# Redesigning a minibinder against an Nmd3 N-terminal domain-containing protein

The target is an Nmd3 N-terminal domain-containing protein from Candidatus Woesearchaeota archaeon.

Target sequence: MKTNYKKLTFARPNYYQGVLQLRDINDEISSFVLNQIRKNGTVAITKTVKLANGVDLYLTSQKFIRTLGKKLKDSYGGGLKISSKLHTRKQGKDLYRINVLFRLPKYKKGDIVSVRGDKVKLTNVGNRIFGKNLKTGRKITIRSSDLNRD

Starting binder: QKRESEKATMEIFLFVLPQRLDLALKFSKDDPDDAKLAVEALRSFLKESPKQLDSSFKRPMRDIMKDYAKLFGPFGFDAFKKFLEELEEEFFDQ

The two are predicted to dock like this:
Amino acid sequence: MKTNYKKLTFARPNYYQGVLQLRDINDEISSFVLNQIRKNGTVAITKTVKLANGVDLYLTSQKFIRTLGKKLKDSYGGGLKISSKLHTRKQGKDLYRINVLFRLPKYKKGDIVSVRGDKVKLTNVGNRIFGKNLKTGRKITIRSSDLNRD
Amino acid sequence: QKRESEKATMEIFLFVLPQRLDLALKFSKDDPDDAKLAVEALRSFLKESPKQLDSSFKRPMRDIMKDYAKLFGPFGFDAFKKFLEELEEEFFDQ
Repeated sequence: MKTNYKKLTFARPNYYQGVLQLRDINDEISSFVLNQIRKNGTVAITKTVKLANGVDLYLTSQKFIRTLGKKLKDSYGGGLKISSKLHTRKQGKDLYRINVLFRLPKYKKGDIVSVRGDKVKLTNVGNRIFGKNLKTGRKITIRSSDLNRD
Repeated sequence: QKRESEKATMEIFLFVLPQRLDLALKFSKDDPDDAKLAVEALRSFLKESPKQLDSSFKRPMRDIMKDYAKLFGPFGFDAFKKFLEELEEEFFDQ
């Protein structure tokens, strides 16, 4: 297999601007993430840390990480947590790293779940979770505390 | 669910391997200290790979390593080529 990768422009092999933490993902999510990295063409993964239920990707672009996290949440729903941490202090300047955690939801659009004893068909799983009560036909907003999947 | 997440993670590692090797190549030409960092990052990456590889994952990674070893041989990166061959034996033949 031959590689024809674009030249990498960052100064050090361990350079990064943040970490994308992926949890409970499947093949669809990994393909989505890798396709986004490939389409970008300039962001690189400079460190990969395997966990029992996920993987951390150290990436060279903070903007890319933030945007990809939002795309994941919008497309697949689930948990999205964004934070910044002071990484180091260099010549009087604070250098921050972004941390974006995405957890794939246990639920998806079309699933039927129990919400306080009623069966509810999920109609949206993204930034907001909506469902339709199958006995009453009522649309309801679903909070994470309403879900009894675990 | 755990098997599915593990398979997705292995796909990410397979995608990343060529980028890690390109980094090692790039920095091995520029600065010996950066070359050492790049080599250690590659070793750490391989150690983070799933403990039990199936053939659909292990063989493509091995083929990529072999292709890169061929690229380094004639161009004066003998130590790096030897290092890649040692990694192949350590992680893929063992």

Every structure and outcome here is a model's prediction, and none has been tested experimentally.

## 1. A8->N/F15->A

Carrying A8->N/F15->A, the binder is predicted to bind far worse than the starting design, which remains the template. In the binder's first helix, A8 rests against target I25 and N26, while F15 covers target L34, I37 and I45. The variant has no reliable pose, perhaps because one site is crowded and the other stripped of hydrophobic contact.

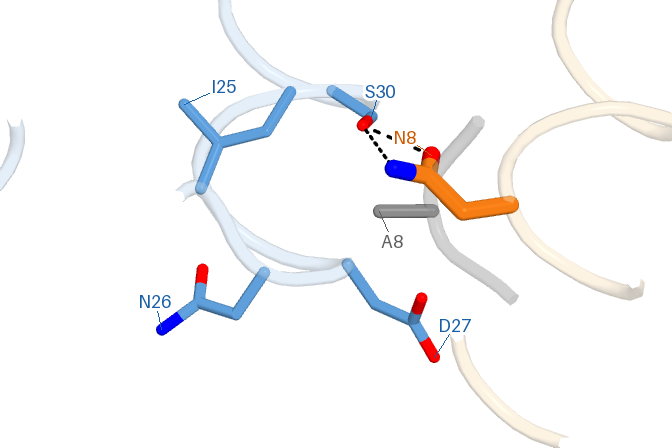
A8->N near target I25, N26, D27 and S30, with the old side chain gray, the new one orange and target residues blue. In every panel, a dashed line is a polar contact in that particular model; the text counts only contacts that most of the models share.

## 2. T9->I/F15->Y

The T9->I/F15->Y variant is a stronger predicted binder and becomes the template. Binder T9 touches only target V55, whereas the more hydrophobic isoleucine also reaches K50 and G54. Y15 keeps the old ring's partners. Broader packing may explain the gain, but neither replacement is tested alone.

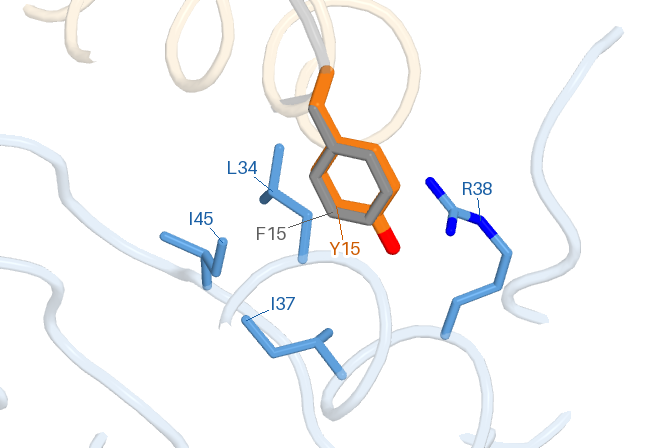
F15->Y beside target L34, I37, R38 and I45.

## 3. K7->Y/Q19->M/Y68->V

K7->Y/Q19->M/Y68->V in the binder: likely a far poorer binder than the template. No dependable pose emerges. Tyrosine cannot reproduce K7's salt bridge to target D27, and methionine lacks the amide that hydrogen-bonds Q19 to target Y5, so either loss could matter. Binder Y68 only grazes target T3 to begin with.

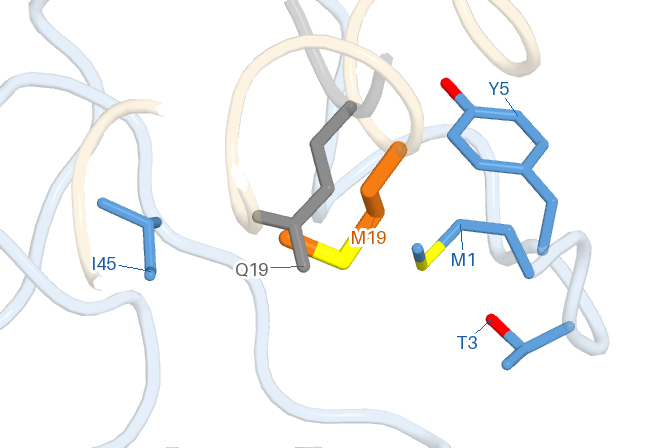
Q19->M near target M1, T3, Y5 and I45.

## 4. A8->Q/Q19->L/K26->Q/D34->W

Carrying A8->Q/Q19->L/K26->Q/D34->W, the binder is expected to bind far worse than the template. Its placement becomes uncertain. Glutamine may crowd target I25 and N26 at binder position 8, while L19 and W34 cannot keep the hydrogen bond to target Y5 and the salt bridge to target R12. Binder K26 has no stable contact to lose.

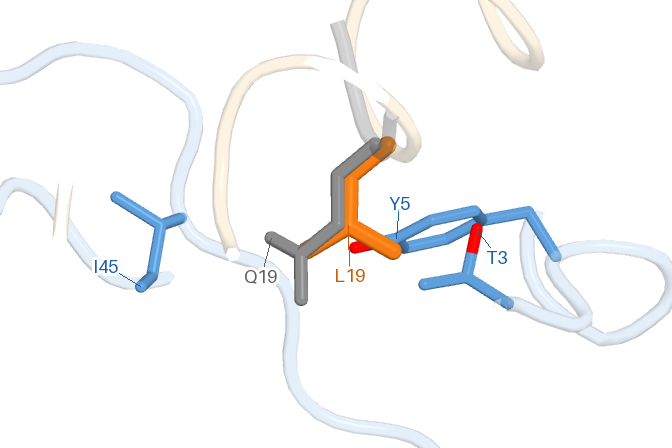
Q19->L, overlaid on the template's pose, near target T3, Y5 and I45.

## 5. Y15->L/R20->E/L71->F

The Y15->L/R20->E/L71->F variant is a much weaker predicted binder than the template, with no trustworthy pose. Leucine may cover target L34, I37 and I45 less fully than a ring, and glutamate cannot donate a hydrogen bond to the target T46 backbone as arginine can. Binder L71 lies outside the template's steady contacts.

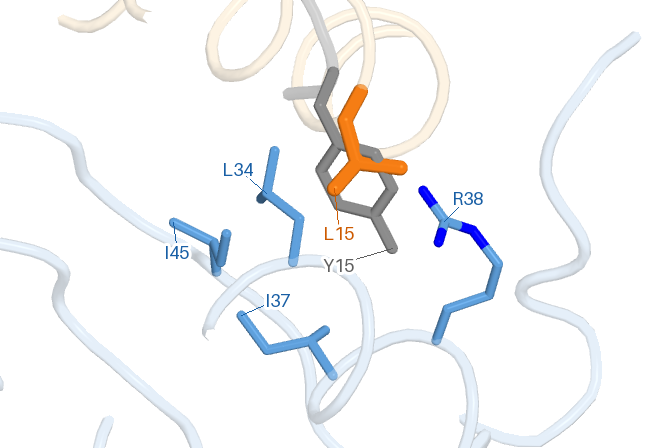
Y15->L, overlaid on the template's pose, near target L34, I37, R38 and I45.

## 6. S5->R/F13->L/D34->K/K81->A

S5->R/F13->L/D34->K/K81->A likely makes a far poorer binder than the template. It removes the serine bonded to the target I25 backbone, the ring lying on target T48 and K50, and the acid paired with target R12. Binder K81 has no regular partner. Without a credible pose, the cause stays open.

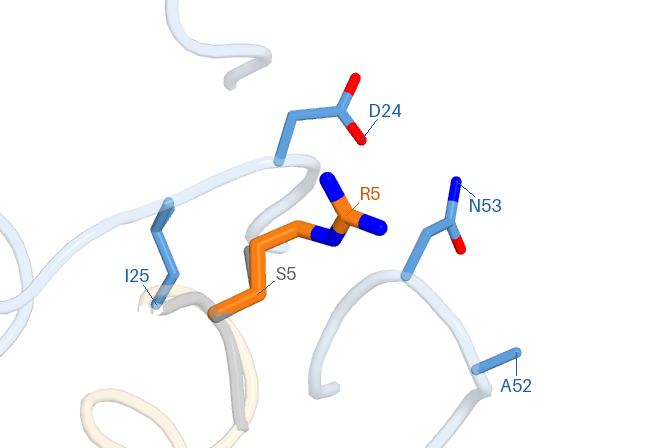
S5->R near target D24, I25, A52 and N53.

## 7. S5->D/I12->H/F13->I

Carrying S5->D/I12->H/F13->I, the binder is modelled to bind far worse than the template and cannot be placed reliably. Binder S5 and F13 are lost again, and a more polar histidine replaces the isoleucine resting on target S30 and L34, which plausibly weakens hydrophobic packing.

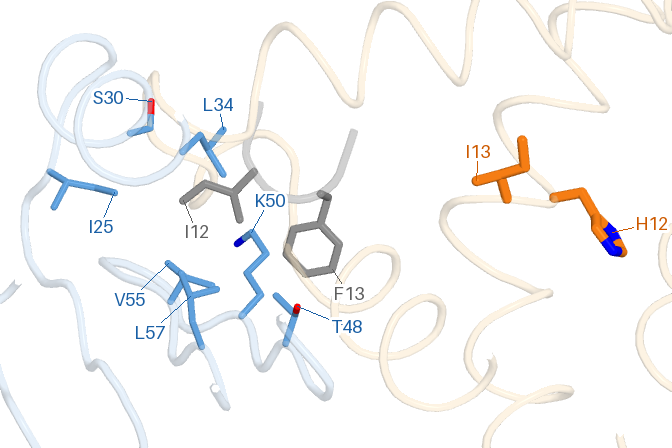
I12->H/F13->I, overlaid on the template's pose, near target S30, L34, T48 and K50.

## 8. P18->R

The P18->R variant is a stronger predicted binder and becomes the template. Neither residue touches the target consistently, so the benefit seems indirect: removing a proline may relax the binder's first helix. The pose shifts, pairing binder E6 with target K50 and bonding binder Q52 to the target T48 backbone, while binder R20 leaves target T46.

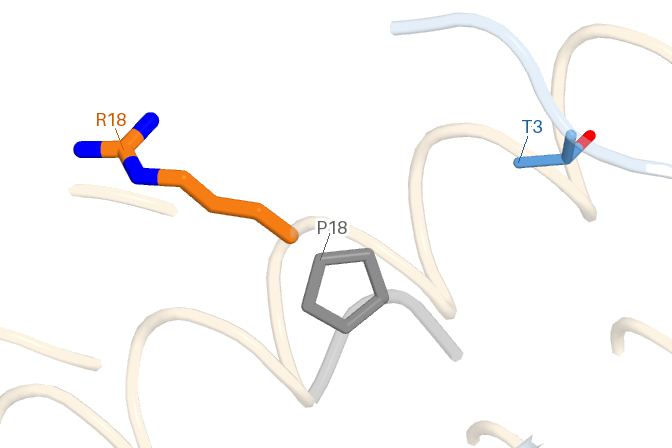
P18->R shown with target T3.

## 9. D22->G/E48->T/S49->N

D22->G/E48->T/S49->N in the binder: likely a far poorer binder than the template. None of the old residues holds a steady contact. Binder T48 now brushes target K47, and binder N49 bonds to the target T48 backbone, so these contacts do not explain the drop. Glycine may destabilize the first helix.

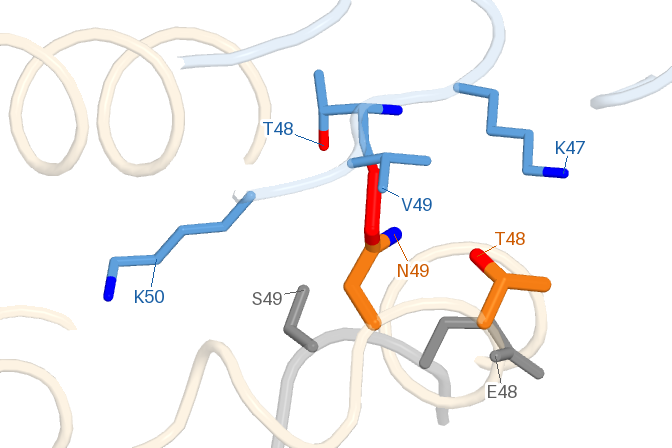
E48->T/S49->N near target K47, T48, V49 and K50.

## 10. E48->T

Carrying E48->T alone, the binder is predicted to bind worse than the template. The threonine only skims target K47 and T48. Binder P50 gains contact with target K50, but binder Q52 loses its hydrogen bonds to the target backbone, a possible source of the penalty.

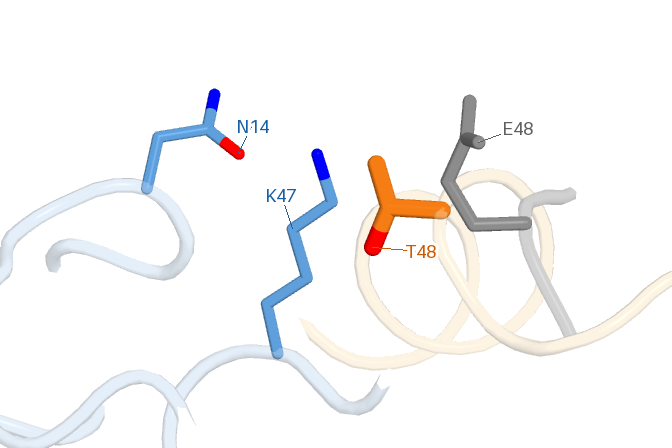
E48->T near target N14 and K47, with the template overlaid on the new pose.

## 11. K7->R

The K7->R variant is about level with the template in predicted binding and is not kept. Arginine still lies against target D27 but lacks lysine's salt bridge, suggesting that this bridge contributes little.

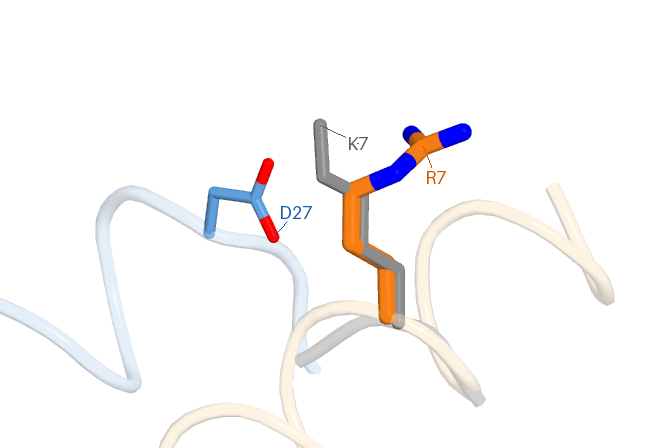
K7->R beside target D27.

## 12. E4->D/K7->R/L53->Y

E4->D/K7->R/L53->Y likely gives a far poorer binder than the template. The shorter D4 loses its packing against target N26, while R7 does bridge to target D27 here. Y53 meets target K50 as leucine does, but binder E6 loses its salt bridge to that lysine. Since K7->R alone is neutral, suspicion falls on the other two.

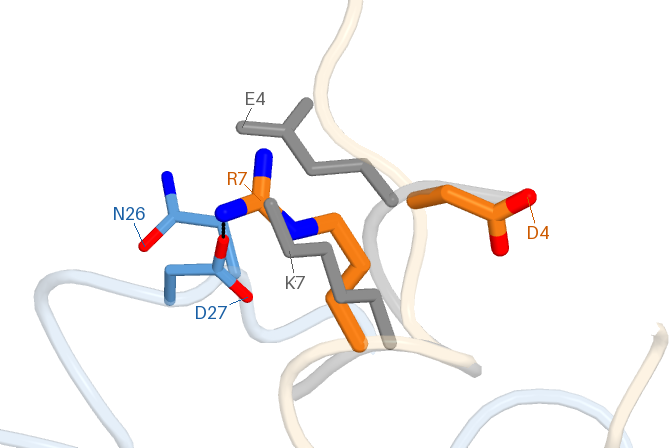
E4->D/K7->R near target N26 and D27.

## 13. E11->I/L23->N/D34->K/S49->N

Carrying E11->I/L23->N/D34->K/S49->N, the binder is predicted to bind better and becomes the template. In a shifted pose, I11 settles against target D27 and S30, replacing a loosely engaged glutamate that D27 may have repelled. Binder N23 and N49 add hydrogen bonds to the target T9 backbone and target T48, and position 34 moves from target L8 to F10. Any of these could contribute.

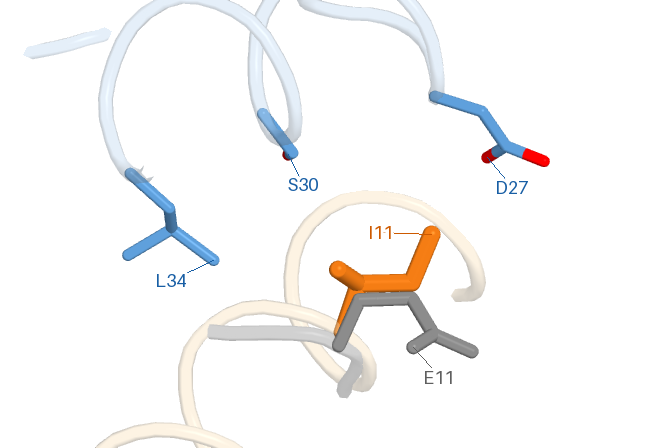
E11->I beside target D27, S30 and L34.

## 14. E4->V/A38->M

The E4->V/A38->M variant is a weaker predicted binder than the template. Two glancing contacts give way to firmer ones, V4 on target N53 and M38 on target F10. They may displace their neighbours, however: binder S5 loses target I25 and N53, and binder L37 loses F10.

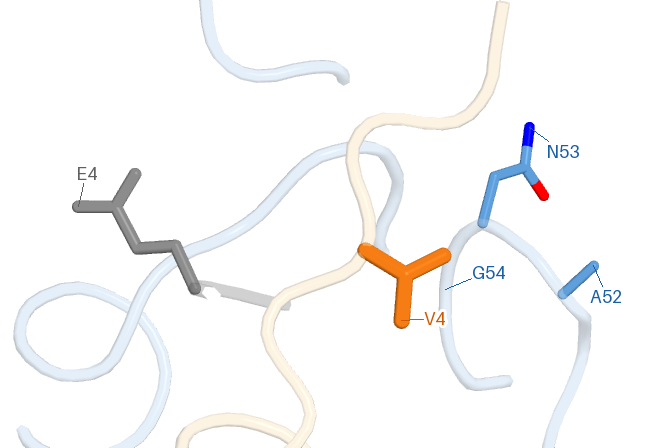
E4->V near target A52, N53 and G54, with the template overlaid on the new pose.

## 15. I9->F/K26->M

I9->F/K26->M in the binder: likely a poorer binder than the template. F9 keeps target K50 and V55 but loses G54, and position 26 trades target L8 for K6. The pose moves, breaking hydrogen bonds from binder S5 and A8 to target I25 and D27. The ring may be too bulky here.

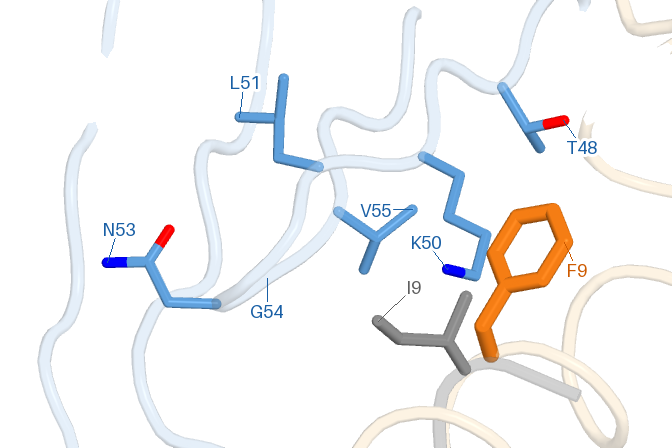
I9->F near target K50, N53, G54 and V55.

## 16. K7->E/F13->Y/Q52->V

Carrying K7->E/F13->Y/Q52->V, the binder is expected to bind better and becomes the template. Y13 preserves the ring's packing on target T48 and K50 and adds hydrogen bonds to T48 and the K50 backbone. V52 sits against that lysine, which glutamine only grazes. These gains apparently outweigh swapping a salt bridge with target D27 for a like charge.

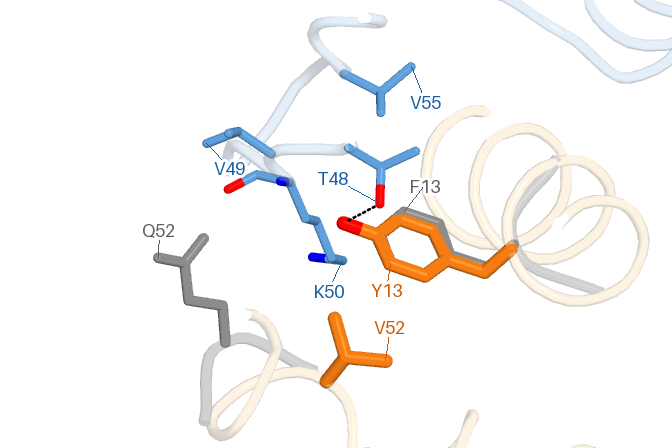
F13->Y/Q52->V near target T48, V49, K50 and V55.

## 17. S5->I/E7->R/Y13->L/D22->E

The S5->I/E7->R/Y13->L/D22->E variant is a much weaker predicted binder than the template. L13 retains only packing on target T48, and I5 exchanges a hydrogen bond to target I25 for contact with D24 and N53. Position 22 loses a faint touch on target L8. R7 restores the salt bridge to target D27, evidently too little to compensate.

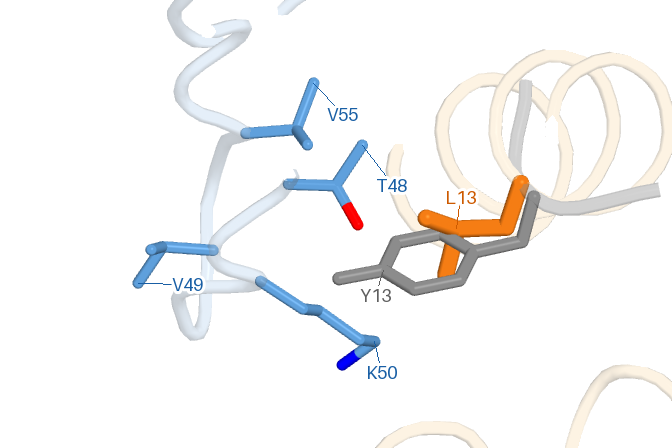
Y13->L near target T48, V49, K50 and V55.

## 18. A8->M/Y13->I/A41->M/N49->M

A8->M/Y13->I/A41->M/N49->M likely yields a far poorer binder than the template, with no convincing pose. M8 may not fit against target I25 and N26, and I13 lacks both ring and hydroxyl. Binder A41 and N49 touch the target only lightly beforehand, though methionines there could also interfere.

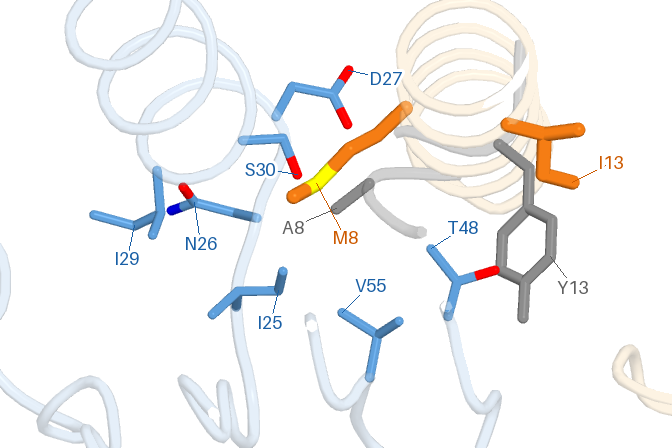
A8->M/Y13->I, overlaid on the template's pose, near target I25, N26, S30 and T48.

## The resulting design

Variant 16 is the best overall, predicted to bind far better than the start, with a confidently modelled interface. It carries K7->E/T9->I/E11->I/F13->Y/F15->Y/P18->R/L23->N/D34->K/S49->N/Q52->V.

Final binder: QKRESEEAIMIIYLYVLRQRLDNALKFSKDDPDKAKLAVEALRSFLKENPKVLDSSFKRPMRDIMKDYAKLFGPFGFDAFKKFLEELEEEFFDQ

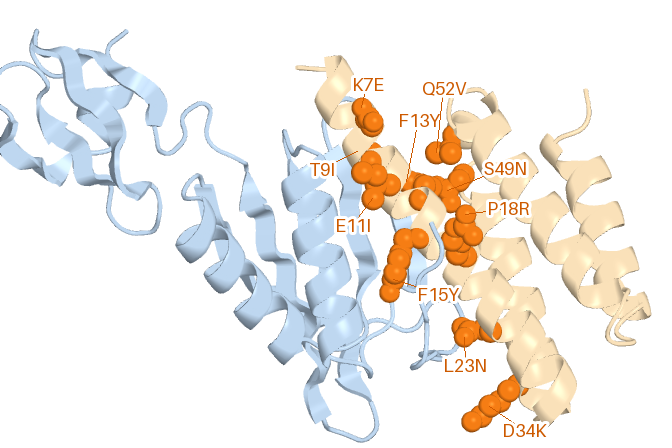
The final complex, with the target pale blue, the binder pale orange and side chains that differ from the start as orange spheres.

## What this target wants

The predictions favor an interface carried by the binder's first helix. They prefer aromatic rings at 13 and 15: Y13 packs and hydrogen-bonds at target T48 and K50, and Y15 covers target L34, R38 and I45. Aliphatic I9, I11, I12 and V16 fill in around them. Small residues suit positions 5 and 8, beside target I25. Binder R20 and N23 bond to target backbone, while binder E6, V52 and F57 gather around target K50. A positive charge facing target D27 appears dispensable.

The predictions discourage enlarging A8, replacing S5, removing either ring or putting one at position 9, although all these lessons come from combined replacements. Single replacements support two firmer warnings: avoid proline at binder position 18 and threonine at binder position 48.